# Fitting a nanobody to a MoaF-like domain

A protein surface built from β-strands and loops poses a chemical problem with two sides. Its aromatic and aliphatic groups favor burial, while its polar groups give up hydrogen bonds to water when covered and need new partners. A binder has to serve both with side chains that fit the available space.

The target here is a MoaF-like domain-containing protein from an Acidobacteriota bacterium, and the binder is a nanobody. Every structure and every verdict on binding comes from computation rather than experiment.

Target sequence: MNSVQEAQRMNPLSGKTIRWRFVDDPIGGSYEHSFNEDGSVTWRITEGQYKGATATEKSYAGVKVNDRTWAVSYLGAAGHTLTVVLNLDDGRAVGFASNDKSWYALSGTFEVFN

Starting nanobody: QVQLQESGGGLVQPGGSLRLSCAASGTIPDDNSLGWYRQAPGKERELVASIVYLVGAVYAESVEGRFTISRDNVKNTLYLQMNSLKPEDTAMYYCRDDTTGSWGQGTQVTVSS

This is the structural model for those sequences.
């Protein structure tokens, strides 16, 4: 078993699509993220002035903090990092988006699709 | 007021490549979002790609994987590398500072056999 396959088995996000909406995102962002089984992540902006815009990032890390809390992070090709913690009990998503110049705290809700 | 000027448009065959440039007349703040838009005859102006503050590069679904946006902050220039061009990519292409709302004058891209 290779390291990619083992990481995906420990990762609760693999094969899932997650929609999240952040109230304090500077672009008013609502996003869909598909966490692909090959370890890549494809995302699409679903609302606002950039609606329909999409990108695929080469890799992400998903961690099961506990049965009711997941964390996910990825570094995009443009040098930004997104890290989000998902509370499955109340549907809250919290996180940070940052690059080499500044950072942004995010808070909102999420929904899991399979 | 910073002015934006596009260049690099032209006539190209399907499958070809072009690189568009957008030169700014002065310094644009690093955290401004900058983008490329296009307008085909008879259609509304649409997003092609943007470098979005804190998000990174985003692309319209129709160009993702074929076009690449980039920015050179030293030269105050925004680029759009356009590969695998299709007739449907024929349009006037505009550079925009999404943060200020400023537009360039446009450069024509024509993809025709």
């Amino acid at each position: 078993m290779n390291s990619v396959q083992e990481a995906q088995r420990m990762n609760p996000l693999s094969g899932k699509t997650i929609r999240w909406r952040f109230v304090d995102d500077p672009i008013g962002g609502s996003y869909e993220h598909s966490f692909n089984e090959d370890g890549s992540v494809t995302w699409r902006i679903t609302e606002g002035q950039y609606k329909g815009a999409t990108a695929t990032e080469k890799s992400y890390a998903g961690v099961k903090v506990n049965d009711r809390t997941w964390a996910v992070s990825y570094l995009g090709a443009a040098g930004h990092t997104l890290t989000v913690v998902l509370n499955l009990d109340d549907g809250r998503a919290v996180g940070f988006a940052s690059n080499d110049k500044s950072w942004y705290a995010l808070s909102g809700t999420f929904e899991v699709f399979n | 007021q910073v002015q934006l000027q596009e260049s690099g448009g032209g006539l190209v065959q399907p499958g070809g490549s072009l690189r568009l440039s957008c030169a700014a007349s002065g310094t644009i703040p690093d955290d401004n979002s900058l983008g490329w838009y296009r307008q085909a005859p008879g259609k509304e102006r649409e997003l092609v790609a943007s470098i979005v503050y804190l998000v990174g590069a985003v692309y319209a679904e129709s160009v993702e994987g074929r076009f690449t946006i980039s920015r050179d902050n030293v030269k105050n220039t925004l680029y759009l590398q356009m590969n695998s061009l299709k007739p449907e990519d024929t349009a006037m292409y505009y550079c925009r500072d999404d943060t200020t709302g400023s537009w360039g004058q446009g450069t024509q891209v024509t993809v025709s056999s």

Residues are numbered sequentially along each chain, not by an antibody scheme. Substitutions are always in the binder, and each mutant is compared with the parent sequence, meaning the best design so far.

At the start, the binder's CDR2 lies across the target's Ile27, Trp43 and Ala53, and binder Tyr59 forms a backbone-to-backbone hydrogen bond with target Thr54. Asp98 in CDR3 hydrogen-bonds to target Tyr50, and framework Glu61 makes a salt bridge with target Arg44.

## CDR2 and the target's aromatic surface

The S50R and Y59W mutant is predicted to be less able to bind the target. In the parent, binder Ser50 rests against target Tyr50, and binder Tyr59 pairs with the target's backbone. Both replacements are bulkier and could crowd the interface, but no reliable pose emerges to show which is at fault. Neither is kept.

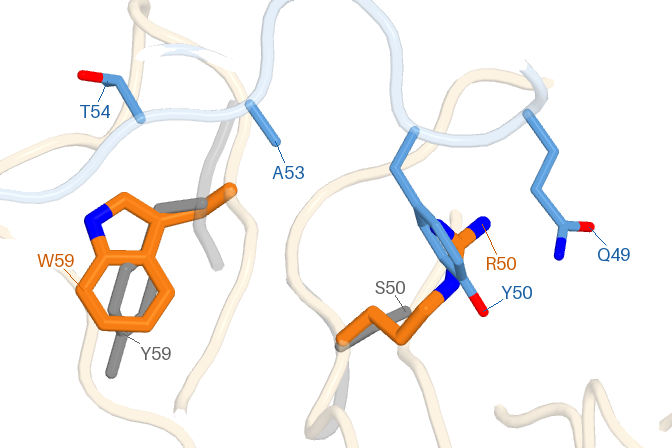
Y59W and S50R laid onto the parent's pose near target Tyr50 and Thr54, with old side chains in gray, new ones in orange and target residues in blue. Only one of the repeated predictions is pictured each time, with dashes for its possible hydrogen bonds; the description keeps to bonds found in a majority of the models.

Consider S33M with L54F. The pair is expected to leave binding about the same. In CDR1, Met33 only grazes the target, as serine did. Binder Phe54 keeps leucine's contacts with target Pro26 and Tyr104 and adds His80, Ala97 and Leu106, while binder Asp98 stops packing against target Tyr50. The wider reach brings no net gain, so the parent stays.

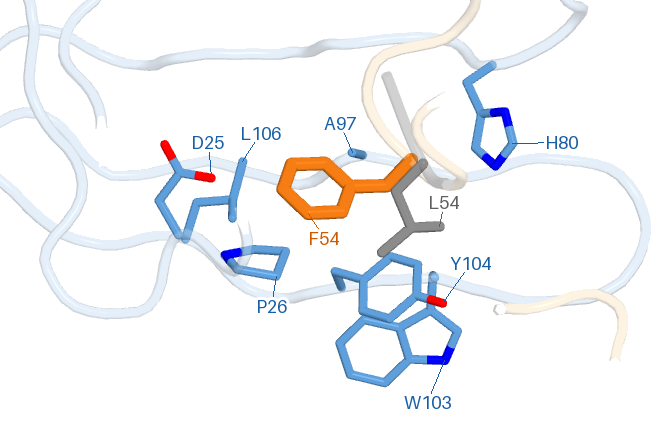
L54F among target Pro26, His80, Ala97, Tyr104 and Leu106.

Against the target, S50I, G56V and V58A together make for a far better binder in the model. Binder Ile50 offers target Tyr50 a larger nonpolar surface than serine did. Binder Val56 packs against target Trp43 and His80, where glycine had only brushed Ala78 and His80. Binder Ala58, though smaller than valine, retains target Trp43 and Ala53 and adds Thr54, perhaps because the chains can sit closer. The credit cannot be divided, and all three substitutions enter the new parent sequence.

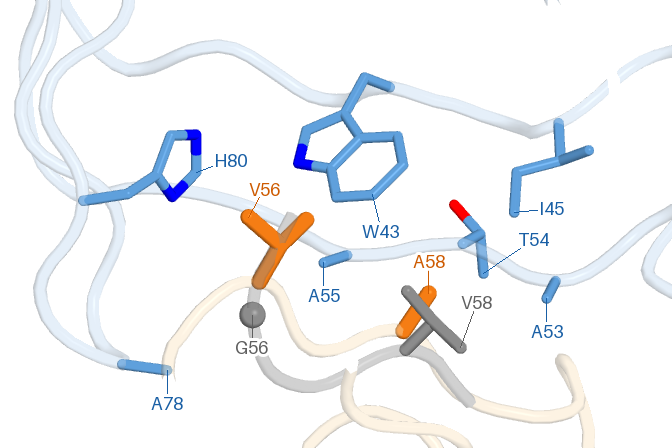
V58A and G56V beside target Trp43, Ala53, Thr54 and His80.

Relative to this parent, Y53V scarcely alters the predicted association. Binder Tyr53 packs on target Pro26 and Tyr104 and makes a backbone hydrogen bond to Asn99, whereas valine only skims Asn99. Binder Val55 moves onto target Tyr104, which may compensate. The ring seems dispensable here, but with nothing gained, tyrosine remains.

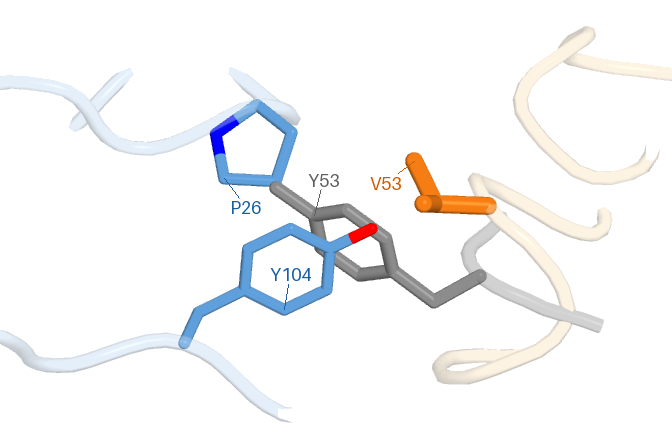
Y53V near target Pro26 and Tyr104.

As a result of D30S and A58Y, a great deal of computed affinity is lost, and no trustworthy pose is found. Binder Asp30, in CDR1, had hardly reached target Lys101, while binder Ala58 lay against target Trp43, Ala53 and Thr54. A tyrosine too large for that spot is the likelier cause, though it is not tested alone. Both are discarded.

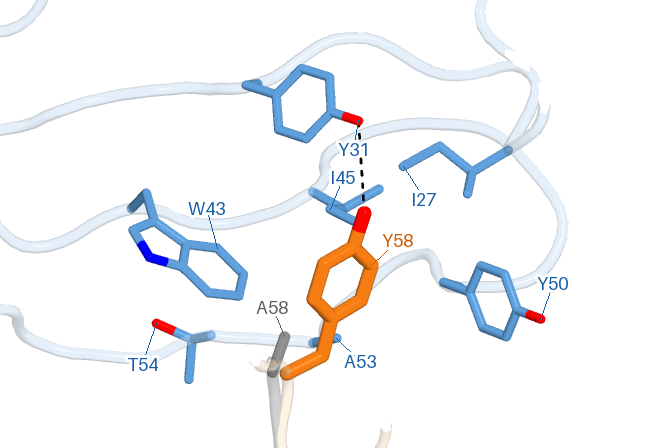
A58Y with target Trp43, Ile45, Ala53 and Thr54.

Swap in V55I and A58L, and the binder ends up much weaker by prediction. Binder residue 55 leaves target Ala78, Gly79 and Asn99 for Ala97 and Tyr104, gaining a backbone hydrogen bond to His80. Binder Leu58 reaches target Ile45 but loses Thr54, and binder Asp98 no longer packs on target Tyr50. The added bulk may push CDR2 out of its seat. The parent stands.

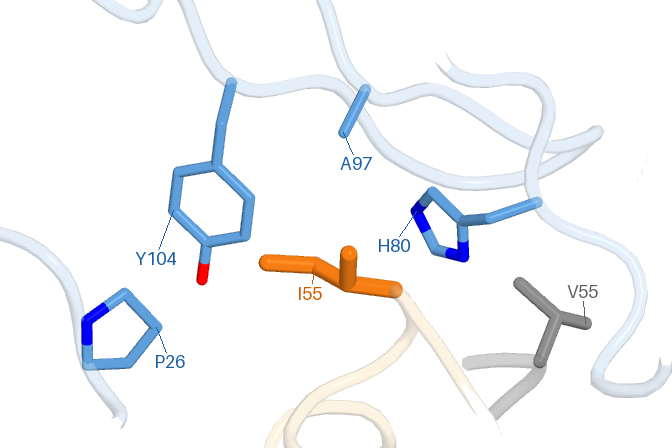
V55I near target His80, Ala97 and Tyr104, with the parent laid onto the mutant's pose.

## The strand around target Thr54 and nearby loops

The S33D and Y59F mutant is thought to bind about as well as the parent. Binder Asp33, like serine, makes only glancing contact with target Tyr50. Binder Phe59 preserves the backbone hydrogen bond to target Thr54, which suggests that the tyrosine hydroxyl matters little. Neither substitution is carried forward.

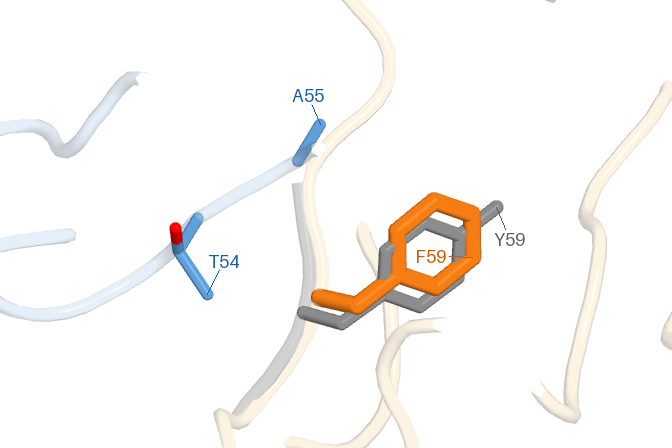
Y59F beside target Thr54 and Ala55.

Now take L54Y with V56E. Predicted binding hardly changes, although the pose shifts. Binder Leu54 has no stable contact in this parent, while tyrosine hydrogen-bonds to target Asp25 and packs on Pro26, Ala97, Tyr104 and Leu106. Binder Glu56 gives up valine's contact with target Trp43 and hydrogen-bonds to the backbone of Ala78, Gly79 and His80. Burying a charge, and placing it near the target's negative Glu57, may offset those bonds. The parent is unchanged.

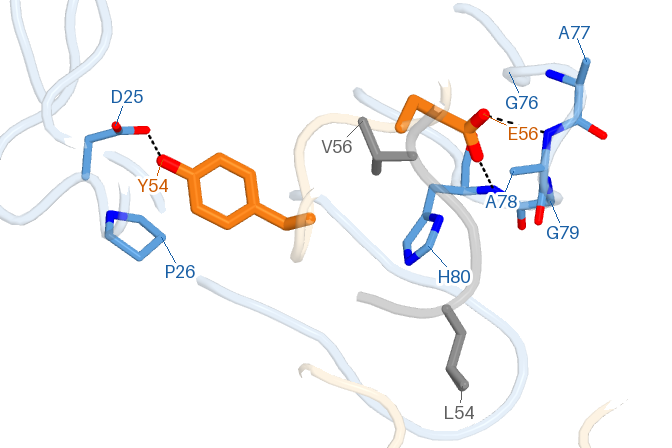
V56E and L54Y with target Asp25, Pro26 and the stretch from Gly76 to His80.

Y59R makes for a worse binder in the prediction. Binder Arg59 keeps the backbone bond to target Thr54 and even adds packing on Ala55, while binder Val55 trades target Ala78, Gly79 and Asn99 for Tyr104. The contacts do not clearly explain the loss. Since phenylalanine is tolerated, the ring may help hold this part of the binder in shape. Tyrosine is retained.

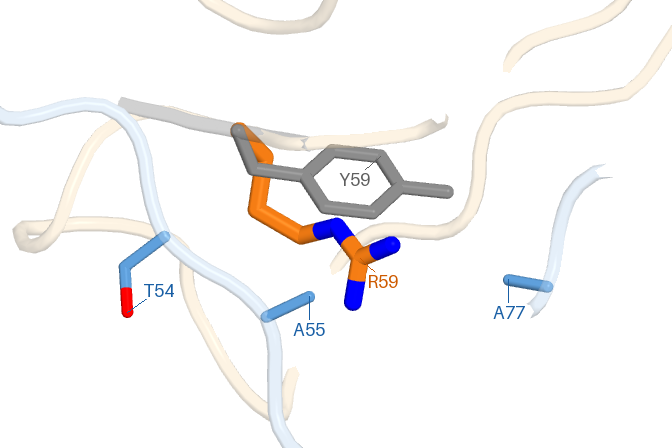
Y59R near target Thr54, Ala55 and Ala77.

Compared with the parent, V52I, A57F and A58L greatly weaken the modelled association, leaving no credible pose. Binder Val52 had packed on target Ile27, binder Ala57 had lightly touched target Trp43, Ala55 and Ala78, and binder Ala58 had sat against the target's strands. All three side chains grow, so crowding is plausible, but it cannot be pinned on one. None is kept.

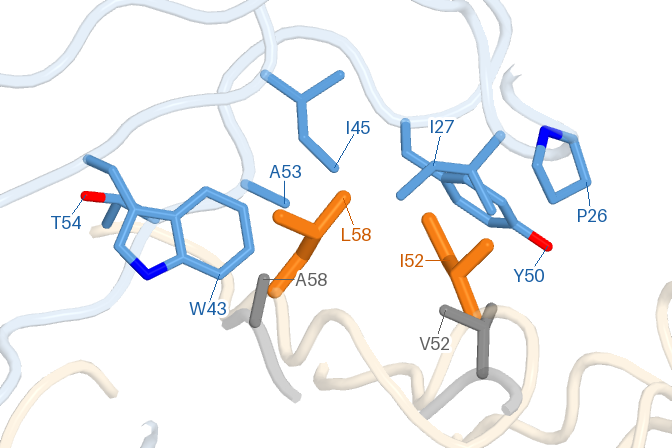
A58L and V52I laid onto the parent's pose near target Ile27, Trp43, Ala53 and Thr54.

## CDR1, CDR3 and the edges of the site

With D30Q, predicted affinity is neither appreciably gained nor lost. The longer, neutral binder Gln30 packs against target Lys101, which aspartate only grazed. Such a peripheral contact probably counts for little, and aspartate stays.

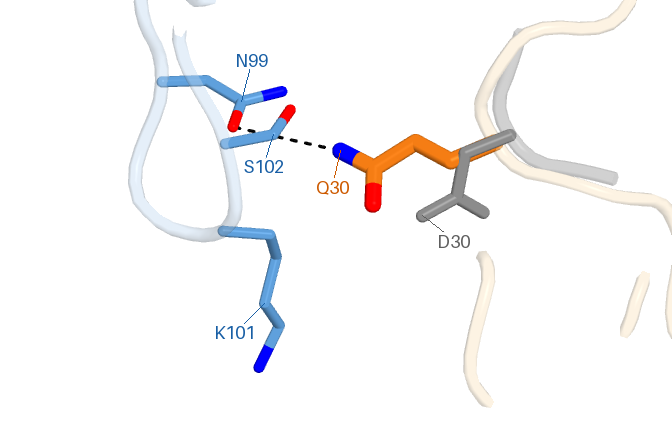
D30Q near target Asn99, Lys101 and Ser102.

Put in Y59N and D98T, and the result is a weaker binder in the model. Binder Asn59 still pairs with the backbone of target Thr54 but has no ring. Binder Thr98 keeps the hydrogen bond to target Tyr50 but loses aspartate's packing against it. Either could be responsible, and preserving both hydrogen bonds is evidently not enough. The parent is kept.

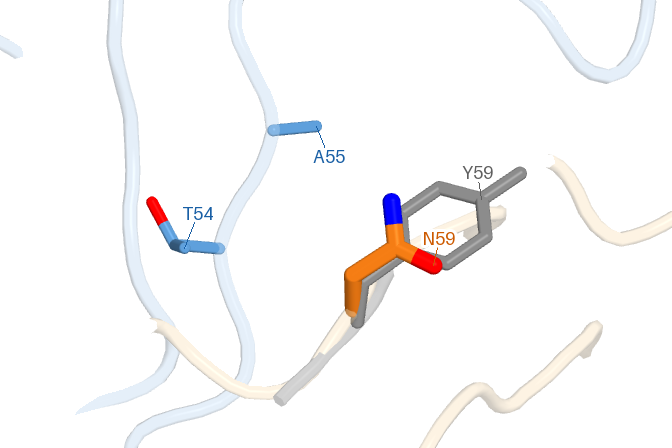
Y59N beside target Thr54 and Ala55.

The D98N mutant is expected to be about as able to bind as the parent. Binder Asn98 has nearly the shape of aspartate, and it both packs on and hydrogen-bonds to target Tyr50, so the charge appears unnecessary. Elsewhere, binder Ser33 gains a hydrogen bond to that tyrosine and binder Glu61 loses its salt bridge to target Arg44. The substitution is not adopted.

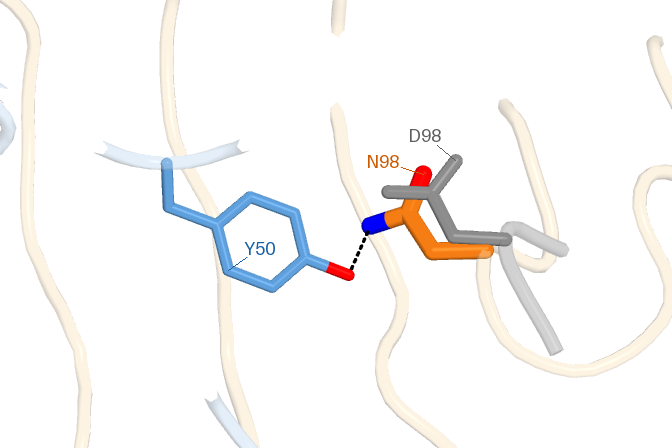
D98N against target Tyr50.

## Around target Trp43, His80 and Tyr50

Consider V56E with A58T. Together they badly hurt predicted binding, and the complex has no dependable pose. The parent's Val56 and Ala58 both pack on target Trp43. Glu56 was tolerated alongside L54Y, so suspicion falls on threonine, whose branched, polar side chain may not fit where alanine does. That remains an inference, and both substitutions are dropped.

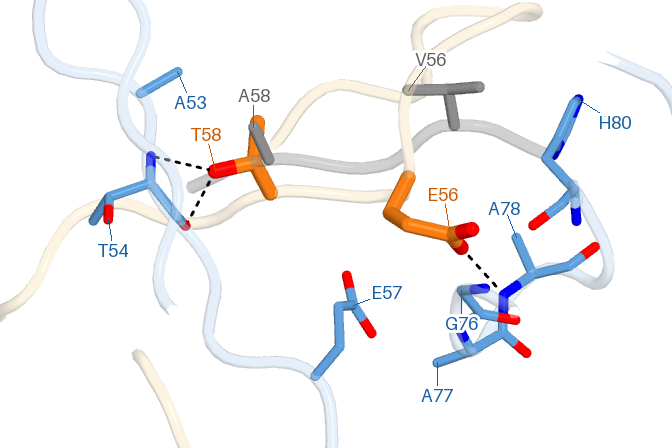
V56E and A58T near target Ala53, Thr54, Glu57 and His80.

Against the target, V55I with V56D makes for a better computed binder. Binder residue 55 moves from target Ala78, Gly79, His80 and Asn99 to the rings of Tyr31 and Trp43. Binder Asp56 leaves target Trp43 and hydrogen-bonds to the backbone of Ala77, Ala78, Gly79 and His80, with a further bond to the His80 side chain.

A loop's backbone NH groups can cradle a carboxylate, and aspartate, shorter and less flexible than glutamate, may suit that arrangement well. The gain comes despite the nearby charge of target Glu57 and the loss of the salt bridge between binder Glu61 and target Arg44. This mutant becomes the parent sequence.

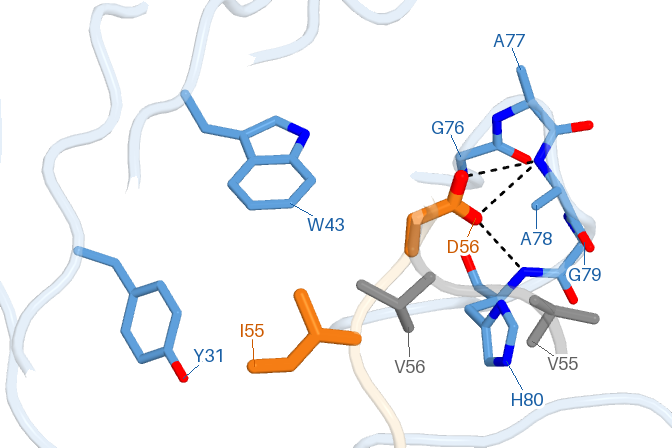
V56D and V55I with target Tyr31, Trp43 and the stretch from Gly76 to His80.

Relative to the new parent, L54K leaves the predicted association much as it is. Binder Lys54 keeps leucine's contact with target Tyr104 and adds Pro26, presumably through its hydrocarbon stem, while binder Asp56 loses its bond to the target His80 side chain. Position 54 seems permissive, and leucine remains.

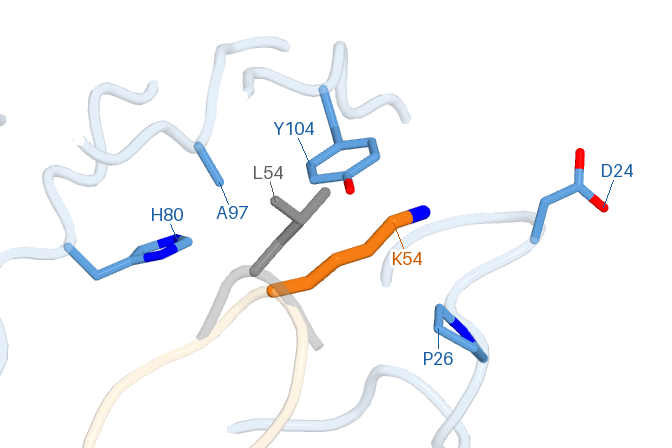
L54K near target Pro26, His80, Ala97 and Tyr104.

As a result of I55V, computed affinity is gained. Binder Val55 packs on target Tyr31 and Trp43 just as isoleucine did. Nearby, binder Leu54 gains packing and a backbone hydrogen bond with target His80, and binder Tyr53 exchanges packing on target Tyr104 for a hydrogen bond to Ser102. One less carbon may let the loop settle better.

The mutant is the new parent sequence. Because it restores valine, it also isolates V56D as the source of the preceding improvement.

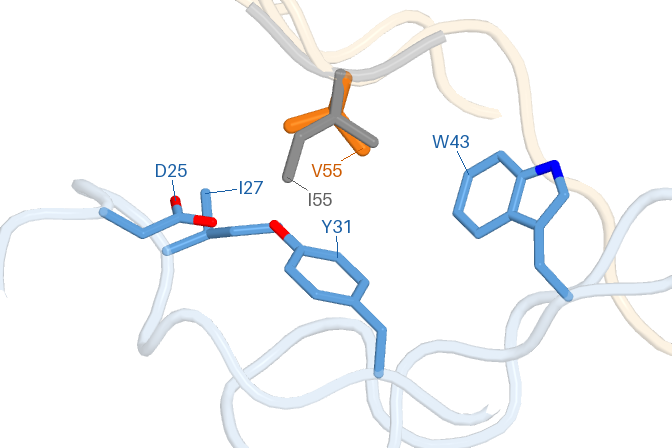
I55V beside target Ile27, Tyr31 and Trp43.

Swap in I50V, D56G and D98P, and the binder is predicted to end up weaker. Binder Val50 still packs on target Tyr50, but binder Pro98 cannot make aspartate's hydrogen bond and hardly meets that ring. Binder Gly56 loses all the carboxylate's bonds to the target loop and only brushes Trp43 and His80. That loss is a likely contributor, though the three effects are not separated. The parent stays.

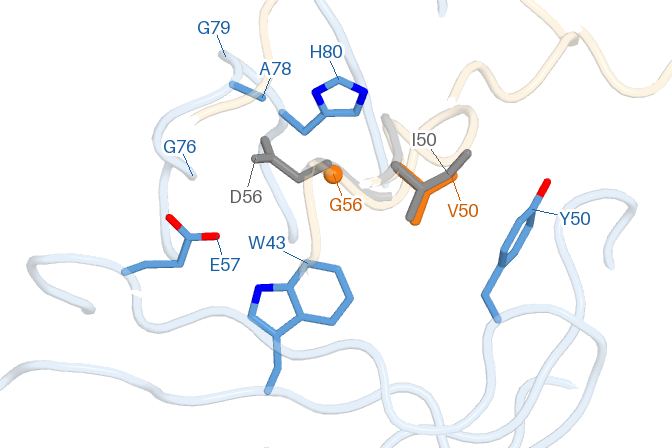
D56G and I50V near target Trp43, Tyr50, Ala78 and His80.

The V52T mutant is thought to bind about as well as the parent. Binder Thr52, similar in shape to valine, keeps target Ile27 but loses Tyr50. Binder residues 52 and 53 now make backbone hydrogen bonds to target His80 in place of binder Leu54, so contacts seem to be exchanged without net benefit. Valine is kept.

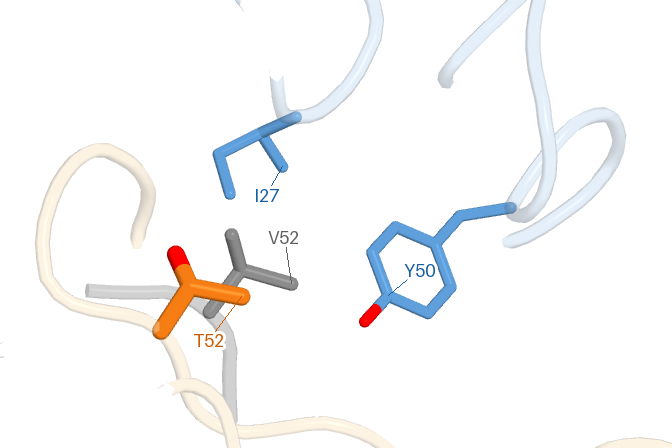
V52T beside target Ile27 and Tyr50.

## What this target asks of a binder

The best design overall is the parent established by I55V. It differs from the start by S50I, G56D and V58A, has a confidently modelled interface, and is predicted to bind far better.

Final nanobody: QVQLQESGGGLVQPGGSLRLSCAASGTIPDDNSLGWYRQAPGKERELVAIIVYLVDAAYAESVEGRFTISRDNVKNTLYLQMNSLKPEDTAMYYCRDDTTGSWGQGTQVTVSS

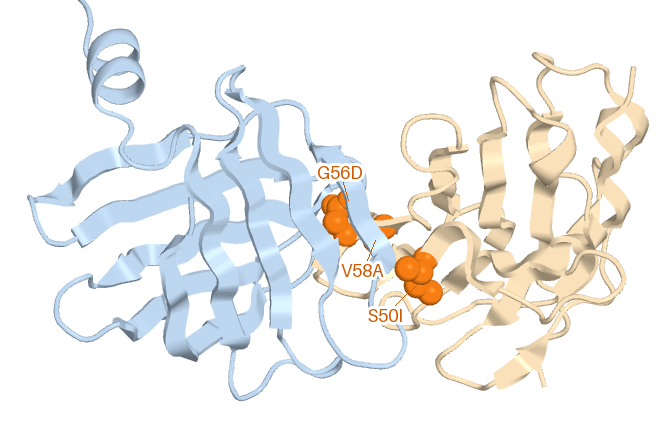
The whole final complex, with the target in pale blue, the binder in pale orange and side chains that differ from the start as orange spheres.

The predictions favor an interface carried mainly by CDR2. The clearest preference is for aspartate at binder position 56, hydrogen-bonded to the target backbone from Ala77 to His80. Beside it, valine is preferred to isoleucine at binder position 55, against target Tyr31 and Trp43. Binder position 58 does best with alanine, facing target Trp43, Ala53 and Thr54. Every mutant with tyrosine, leucine or threonine there fares far worse, although each carries other substitutions too.

At binder position 59, the models favor tyrosine or phenylalanine, with the backbone paired to target Thr54. Target Tyr50 is well served by nonpolar Ile50 in the binder, never tested alone, and by aspartate or asparagine at binder position 98, which both pack and hydrogen-bond. Binder positions 30, 33, 53 and 54 tolerate varied side chains, and position 52 accepts valine or threonine.

The predictions argue against adding bulk at binder positions 55 and 58, removing the carboxylate at 56, or placing arginine at 59. They also caution against chasing extra contacts for their own sake, since larger side chains here often touch more of the target without improving computed binding.